Substitutions in a helical minibinder against a bacterial PTS EIIA domain

Target, a bacterial PTS EIIA type-2 domain-containing protein: MELSEFISPQLTKLELSSTTKLDAIKELIDMLDTAGYLTDADAFLKSVLEREKVGSTGIGKGIAIPHSRTSTVREVVVAIGRSSAGIEFEALDNRPVHLVFLIAAPIESGGLYLKALARLSRLLRYQEFRTELMEAESVDEIIKIISAEEK

Starting binder, 83 residues: SEEEEKREEFREILRVAAEIIRLIVEGNPPNAEDLMSLVLGRVIYYYWEYAEEVEEELEEELDEDLEEFFEEYQEIVEEIKNQ

The predicted pose of the binder on its target:
């Protein structure tokens, strides 16, 4: 199973316009909804925000992984957003977030969600990988960078 | 060595995390998935911290330790569902 199965240029935003956690999550959810992956975007948003209340998914090094598993999601997908300016995400290391990976999953997809999270966490620990994503000049380049590291 | 001690510290964090996941799954609170997700985020946070503190030779061993944790996580969840 590869991350490239869950990502695409249509689900990647080269620069988020938002500077807050709420607006960044909304921006990515709007993108998923427009692409037809959500049956109820407002319900999915509420579910993601309920998870964020338990503890921020800004886990460090400029990375956030907001997520939810709900019946409002048609299949496992990952929406990607970059912010050169940085987003206030209440991250565990108290730094702004520059890369957001929003994971949407249906309830009966538990194993795929975990595999996606595990793969992302191993790739994202490398400073060089994070730098390549921040220096990418197009969404297609972001997708190629991620796909190339899986092989 | 100091690096072997850091790897063992990370492995102990993983053992505690797996025990916590087991307790959450067995207790089945209303917010079980959110609590398990919180634990996963903290495991990843520590994985990134310890990966910076060891040399390249032990980085692959930390990666294997993390992968073993995710496999154990999956087994814990499936074991409880079959009971």
């Amino acid at each position: 199973m590869e991350l490239s199965e869950f990502i695409s240029p249509q689900l990647t935003k080269l620069e988020l316009s938002s500077t807050t956690k709420l607006d960044a999550i909304k921006e990515l959810i709007d993108m998923l909804d427009t692409a037809g992956y959500l049956t109820d975007a407002d319900a999915f948003l509420k579910s993601v925000l309920e998870r964020e209340k338990v503890g921020s998914t800004g886990i460090g090094k400029g990375i956030a992984i907001p997520h939810s598993r709900t019946s409002t999601v048609r299949e496992v997908v990952v929406a990607i957003g970059r912010s050169s300016a940085g987003i206030e995400f209440e991250a565990l290391d108290n730094r702004p977030v520059h890369l957001v990976f929003l994971i949407a999953a249906p309830i009966e997809s538990g194993g795929l969600y975990l595999k996606a999270l595990a793969r992302l966490s191993r790739l994202l620990r490398y400073q060089e990988f994070r730098t390549e994503l921040m220096e990418a000049e197009s969404v297609d380049e972001i997708i190629k960078i991620i796909s190339a590291e899986e092989k | 060595s100091e690096e072997e001690e850091k790897r063992e510290e990370f492995r102990e964090i993983l053992r505690v995390a797996a025990e916590i996941i087991r307790l959450i799954v067995e207790g089945n609170p209303p917010n079980a998935e959110d609590l398990m997700s919180l634990v996963l985020g903290r495991v990843i946070y520590y994985y990134w911290e310890y990966a910076e503190e060891v040399e390249e030779e032990l980085e692959e061993e930390l990666d294997e330790d993390l992968e073993e944790f995710f496999e154990e996580y999956q087994e814990i969840v499936e074991e409880i569902k079959n009971q």

The site combined nonpolar target residues (V54, I59, L92, L114, L117) with basic ones (R51, K61, R69, R122, R125). The binder lay against it with helices 2 and 3. All structures and binding outcomes here were predicted computationally, not measured. Each step was compared with the baseline, the best design up to that point.

Step 1. Predicted change in binding for Y47->K + A51->K + D63->E + F70->W: a large decrease. No reliable pose emerged. Binder Y47, A51 and D63 had all met target R125, while F70 lay on target A118. Lysines beside that arginine may have been repelled, though the larger ring at 70 could also have interfered.

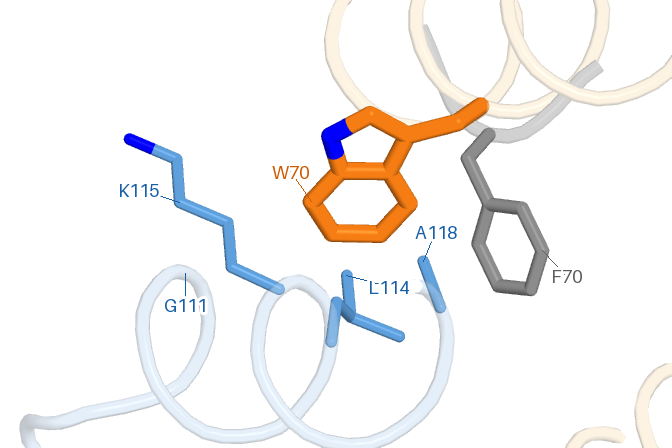
F70->W near target L114 and A118, overlaid on the earlier pose, with the old side chain gray, the new one orange and target residues blue. In every panel, a dashed line is a polar contact in that particular model; the text counts only contacts that most of the models share.

Step 2. A51->D + E59->Y + D63->S + F70->L: predicted binding deteriorated sharply, and the model could not place the binder with confidence. Binder E59 and D63, on helix 3, had formed salt bridges with target R125. Both charges were removed, and a new acid at 51 did not rescue the combination.

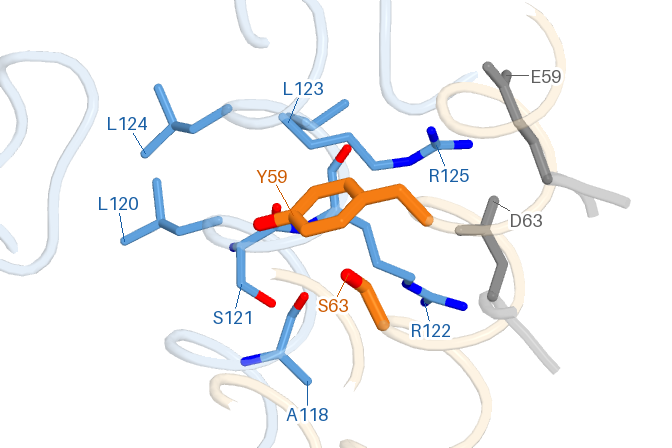
E59->Y and D63->S near target R122 and R125, overlaid on the earlier pose.

Step 3. Carrying L40->K + Y45->K, the binder was predicted to bind far worse, with no dependable pose. On helix 2, L40 had rested against target L117 and Y45 against target L92. Burying a charge against leucine is costly, which could apply to either substitution.

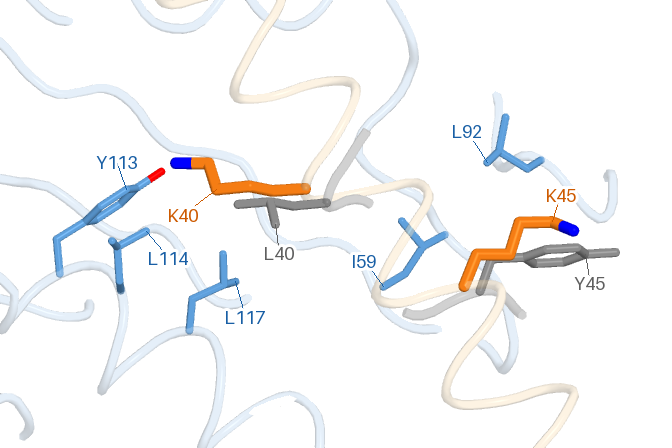
L40->K and Y45->K with target I59, L92 and L117.

Step 4. S37->Q + L40->Y yielded a binder predicted to grip much less firmly, its placement uncertain. Binder S37 had hydrogen-bonded to target R51 and H67. Glutamine may have been too long for that spot, or tyrosine too bulky beside target L117.

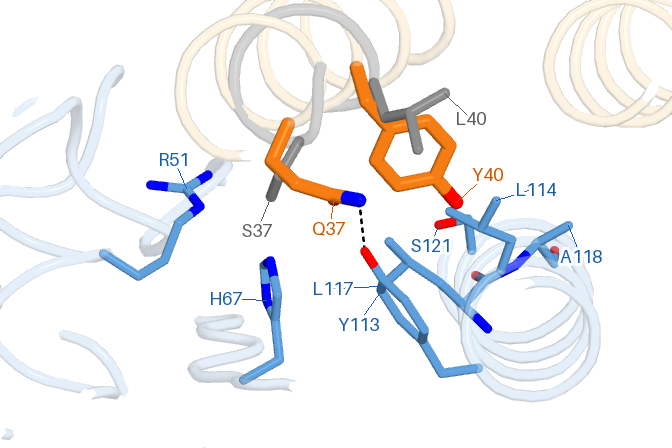
S37->Q and L40->Y with target R51, H67 and L117.

Step 5. Predicted change in binding for D34->E + L38->F: essentially none. Binder E34 kept the contact with target R51 and reached V54, while F38 extended from target V54 to G55. Binder F70 also picked up target L117. The added contact brought no evident benefit, and the starting design remained the baseline.

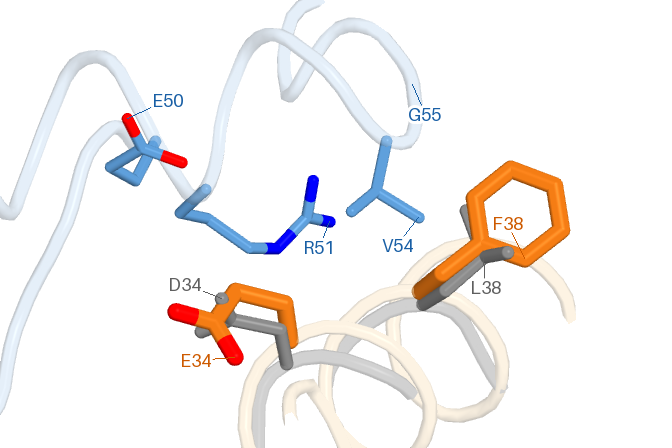
D34->E and L38->F with target R51, V54 and G55.

Step 6. L35->G + W48->R + D63->Q + E67->K: computed binding fell steeply, leaving no trustworthy pose. Binder W48 had nestled among target I59, G60, K61, I63, S121, L124 and R125, hydrogen-bonding to the S121 backbone. Binder D63 and E67 had paired with target R125 and R122. Trading acids away and adding positive charges probably suited this basic patch poorly.

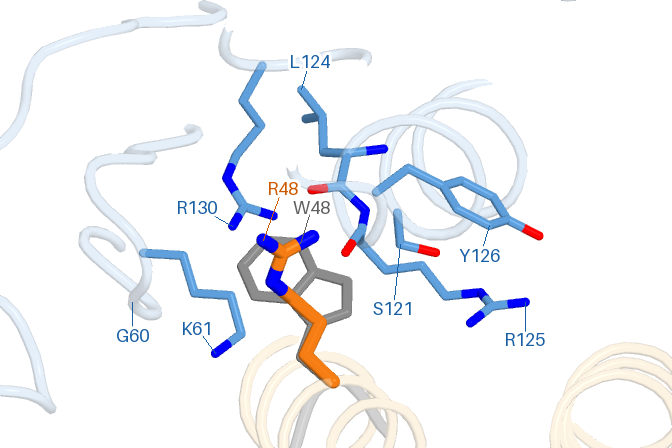
W48->R near target K61, L124 and R125, overlaid on the earlier pose.

Step 7. Carrying I44->L + L66->N + F70->L + Q74->R, the binder had far weaker predicted binding and no settled position. Its I44 had fitted between target I59, L117 and S121, whereas L66 and Q74 only grazed the target. The altered branching at 44 or the lost ring at 70 may have disturbed packing.

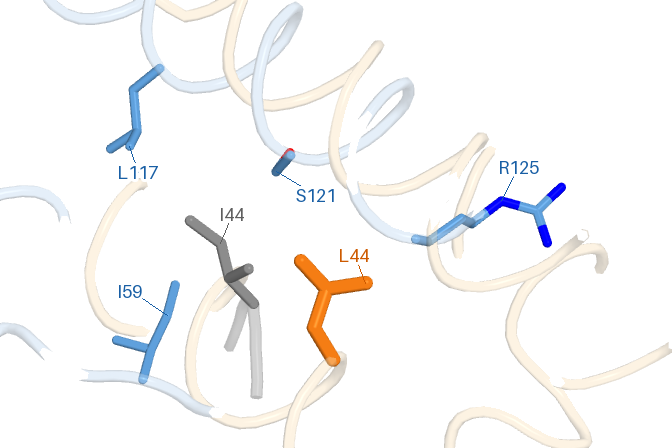
I44->L near target I59, L117 and S121, overlaid on the earlier pose.

Step 8. L35->F + L40->I + Y47->H + L66->F gave a much looser predicted grip, without a credible pose. Binder Y47 had lain against target R122 and R125, hydrogen-bonding to the latter, and histidine has less reach. Reshaping position 40 and adding rings at the marginal positions 35 and 66 were other possible causes.

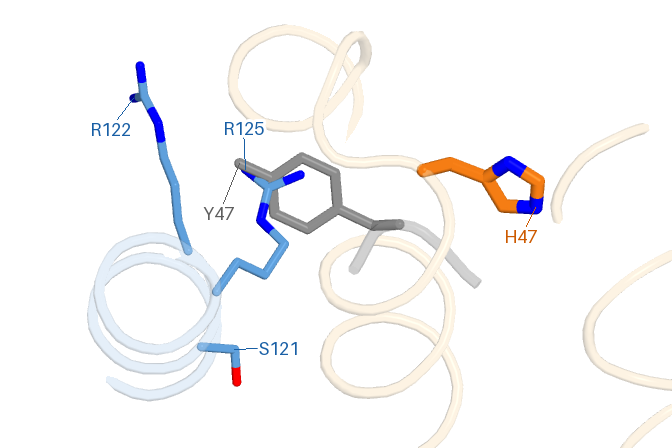
Y47->H with target S121, R122 and R125.

Step 9. Predicted change in binding for D34->Y + L38->S + L40->Y + W48->E: a large decrease. The complex could not be modelled confidently. The binder's nonpolar partners for target V54 and L117 were replaced, and a carboxylate took the place of W48 near target I59 and L124. A basic rim may not compensate for putting charge into a greasy pocket.

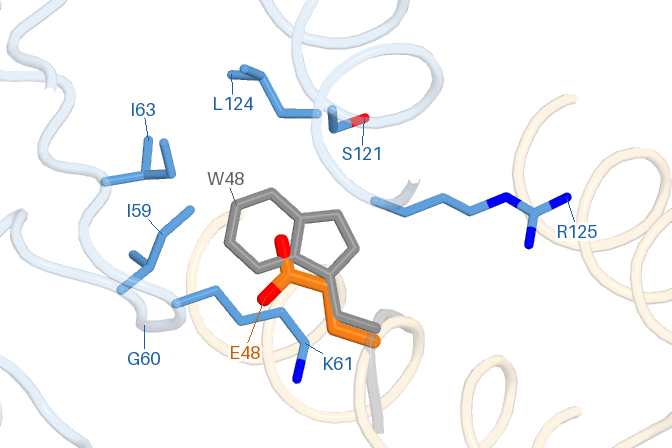
W48->E near target I59, K61, L124 and R125, overlaid on the earlier pose.

Step 10. L40->P + Y47->R + E59->T + Y73->L: predicted binding deteriorated versus the baseline. Binder P40 and L73 still touched target L117 and L114, respectively. However, binder R47 lost the hydrogen bond and brought positive charge close to target R125, and T59 gave up its salt bridge there. Repulsion was a plausible cause, as was proline straining helix 2.

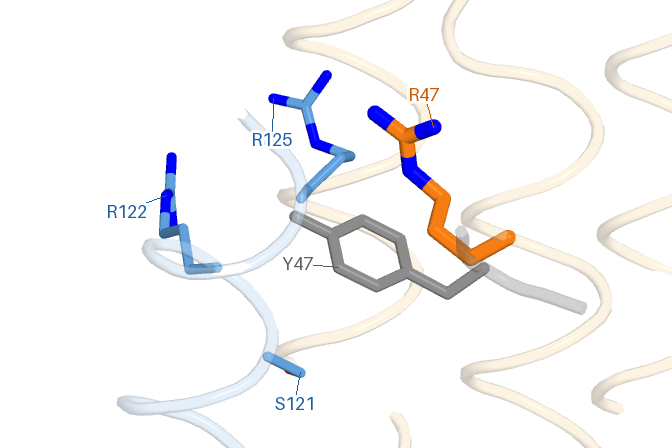
Y47->R with target R122 and R125.

Step 11. Carrying E33->D + D34->L + D63->M + E67->D, the binder was expected to bind far worse, and its pose was unresolved. The acids reaching target R69 and R122 were shortened, and those beside target R51 and R125 became nonpolar. Together these changes probably weakened the charge match.

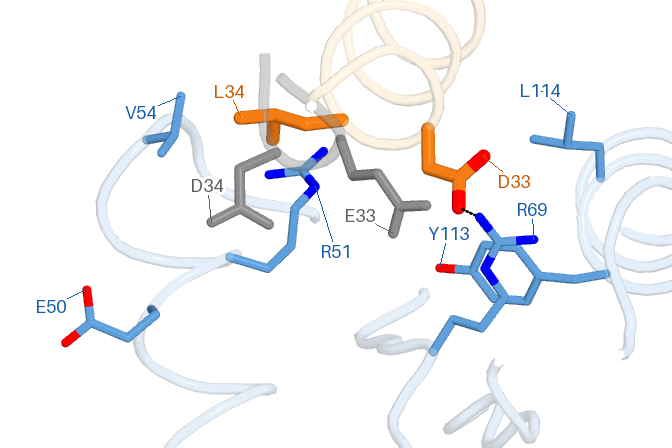
D34->L and E33->D with target R51, V54 and R69.

Step 12. L35->Q + G41->T + E52->T + E59->G yielded a binder predicted to grip much more firmly. Binder G41 had scarcely reached target I59, whereas T41 packed against it and hydrogen-bonded to target R51. Threonine's methyl and hydroxyl seemed well matched to this mixed surface. Binder Q35 made no steady contact, and positions 52 and 59 lost their salt bridges to target K61 and R125. Meanwhile binder E56 paired with target R125 and hydrogen-bonded to Y126, and binder Y45 gained target I59. T41 was an attractive explanation but was never tested alone. All four substitutions entered the new baseline.

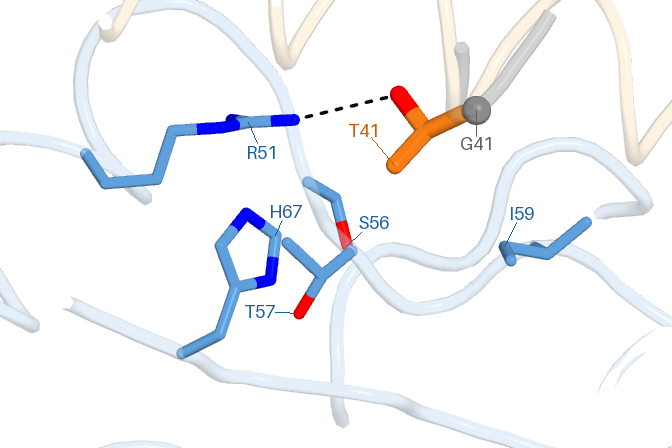
G41->T with target R51, I59 and H67.

Step 13. Predicted change in binding for Y47->E + F70->L: a decrease. Binder E47 touched target R125 without forming a salt bridge, and lost the tyrosine's hydrogen bond and its packing on target S121 and R122. Binder L70 kept target A118 but not L117. Binder I44 and Y45 left target I59, and the E56 salt bridge broke, though binder E33 gained a hydrogen bond to target Y113. Opposite charge apparently could not replace the lost aromatic surface.

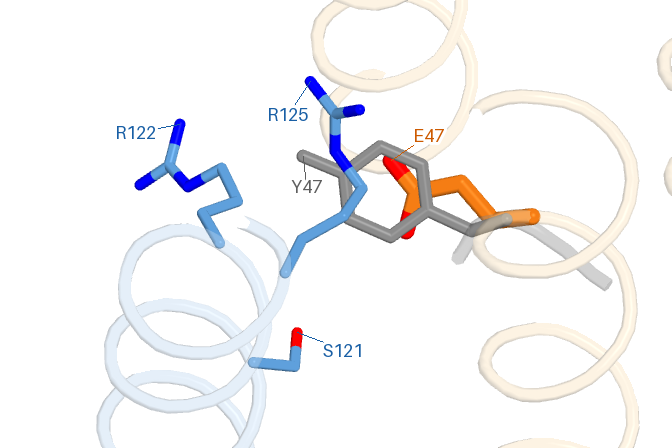
Y47->E with target S121, R122 and R125.

Step 14. Y45->W + E49->L: modelled binding deteriorated greatly. Binder W45 kept target I59 and L92 and added D93, but L49 lost the salt bridge to target K61. With E52 already gone, that lysine may have lacked an acidic partner. Binder W48 also lost its packing on target S121, L38 left target G55, and E56 no longer paired with target R125, so the larger ring may have shifted the helix.

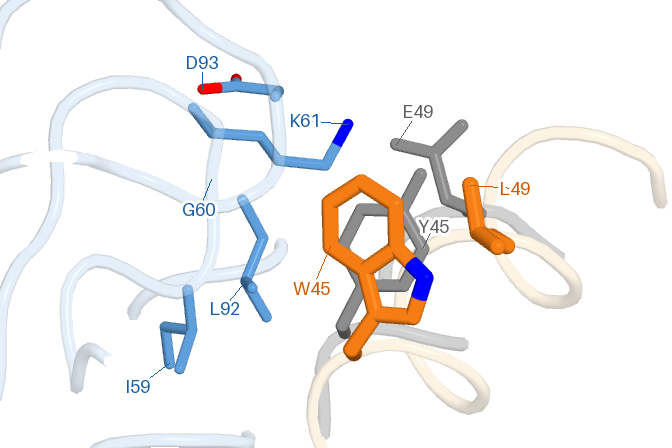
Y45->W and E49->L with target I59, K61, L92 and D93.

Step 15. Carrying L38->A + K81->R, the binder was predicted to bind better. Binder A38 still touched target V54 but no longer G55, and binder D34 lost its contact with V54. Position 81, on helix 3, stayed positive and close to target R69. The contacts did not explain the gain, though alanine does favor helices. Both substitutions were carried into the baseline.

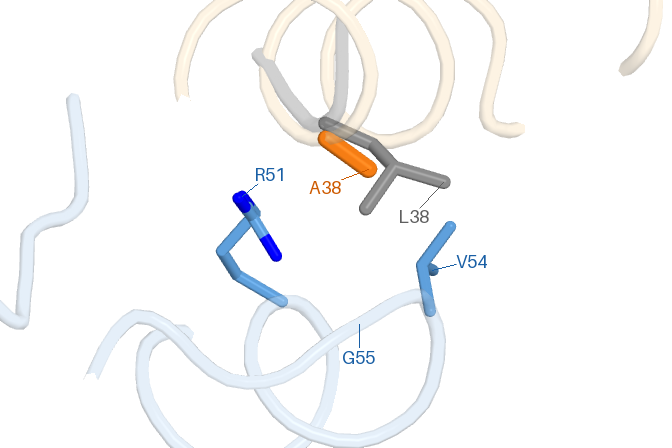
L38->A with target R51, V54 and G55.

Step 16. A38->L + I44->A + Y45->K + E60->Y produced a far weaker predicted grip and no convincing pose. Leucine at 38 had been accommodated before, and binder E60 only brushed target R125. Suspicion therefore fell on the binder's I44 and Y45, which had covered target I59, L92 and L117 between them. Alanine would probably leave a gap.

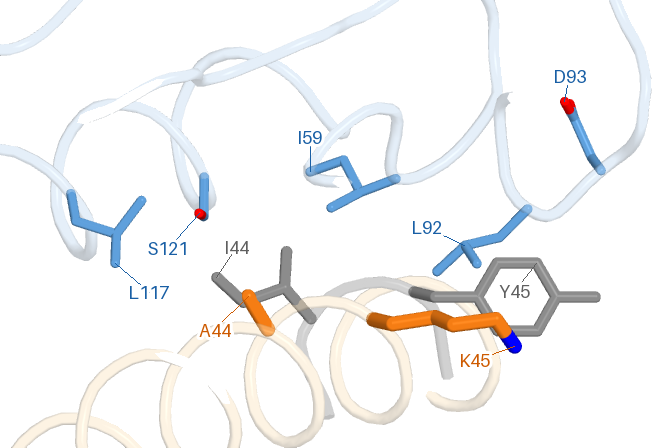
Y45->K and I44->A with target I59, L92 and L117.

Step 17. Predicted change in binding for Y45->K + W48->L + Y50->L + I80->Y: little or none. Binder K45 still packed on target I59 and L92, so lysine there need not have caused the losses in steps 3 and 16. Binder L48 retained target I59, L124 and R125 but lost the remaining contacts, including the backbone hydrogen bond. Binder L40 and I44 lost some packing, T52 gained target K61, and positions 50 and 80 stayed off the interface. Nonpolar character at 48 may have mattered more than tryptophan itself. The baseline was kept.

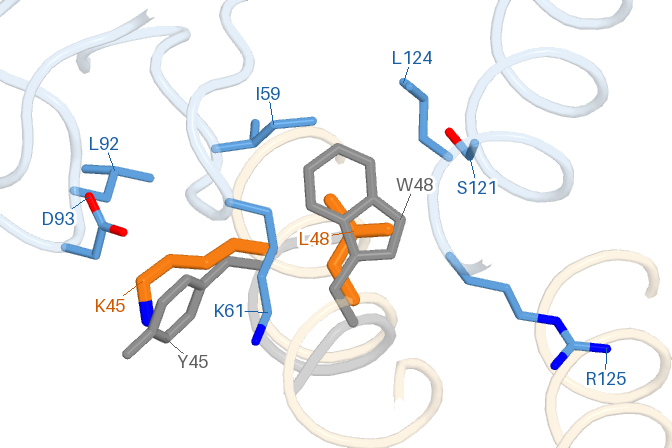
W48->L and Y45->K with target I59, L92, L124 and R125.

Step 18. D34->H + Q74->H: predicted binding held steady. Binder H34 lay against target R51 and additionally E50, and H74 touched target L114 as glutamine had. Both positions appeared tolerant of a polar ring, and neither substitution was retained.

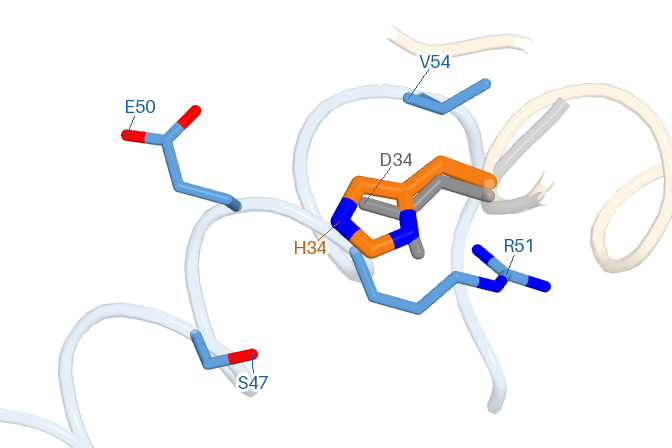
D34->H with target E50 and R51.

Step 19. Carrying S37->D + A38->E + E67->D + Y73->H, the binder was predicted to bind worse. Binder D37 and E38 formed new salt bridges with target R69 and R51, respectively, and binder R81 no longer sat close to R69. Binder D67 still paired with target R122, and H73 still met target L114. However, position 37 lost its side-chain hydrogen bonds to target R51 and H67, keeping only the backbone one. That loss, or the cost of partly burying acids, may have outweighed the new pairs.

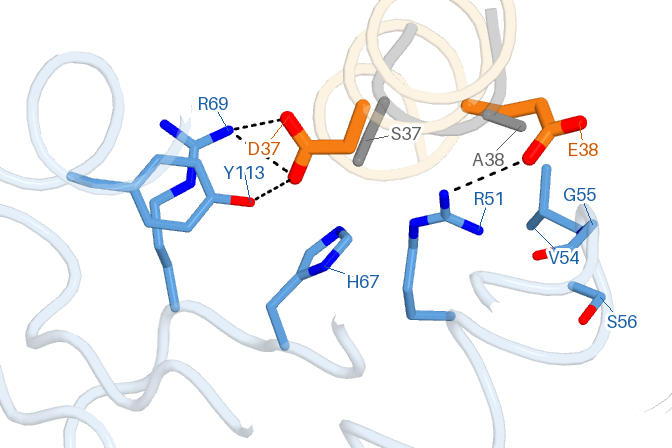
S37->D and A38->E with target R51, H67 and R69.

The best design overall came from step 15 and carried L35->Q + L38->A + G41->T + E52->T + E59->G + K81->R. It was predicted to bind far better than the start, with a confidently modelled interface.

Final binder: SEEEEKREEFREILRVAAEIIRLIVEGNPPNAEDQMSAVLTRVIYYYWEYATEVEEELGEELDEDLEEFFEEYQEIVEEIRNQ

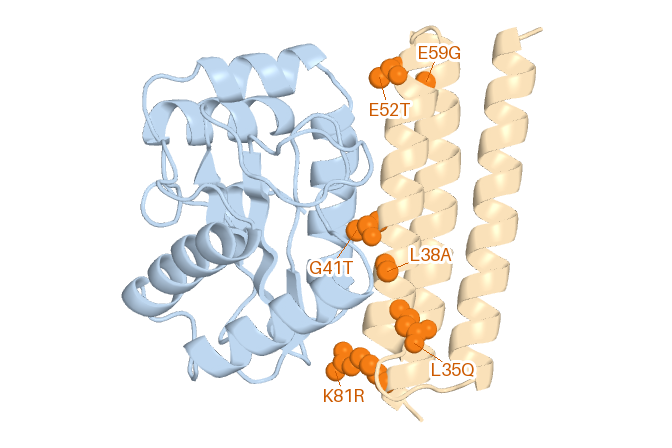
The final complex, with the target pale blue, the binder pale orange and side chains that differ from the start as orange spheres.

Every step changed several residues, so the preferences at single positions remained inferences. The predictions favored a nonpolar core on binder helix 2: leucine at 40 against target L117, isoleucine at 44 between target I59 and L117, and tryptophan, or possibly leucine, at 48 against target I59 and L124. Binder Y45 covered target L92, although lysine could serve in one combination. On helix 3, binder F70 and Y73 covered target L117, A118 and L114.

Near target R51, the predictions favored small side chains, with serine at binder 37 and threonine at 41 for hydrogen bonds, and alanine at 38 against target V54. Around the rim they favored binder Y47 against target R122 and R125, and acids at binder 33, 49 and 67 for target R69, K61 and R122, respectively. Binder E56 and D63 served target R125, while the acids at 52 and 59 were dispensable in the best design.

The combinations that fared poorly argued against charge at binder 40, 47 or 48, against replacing L40, I44 or S37, and against leaving target K61 or R125 without an acidic partner. Extra contacts and salt bridges did not by themselves ensure stronger predicted binding.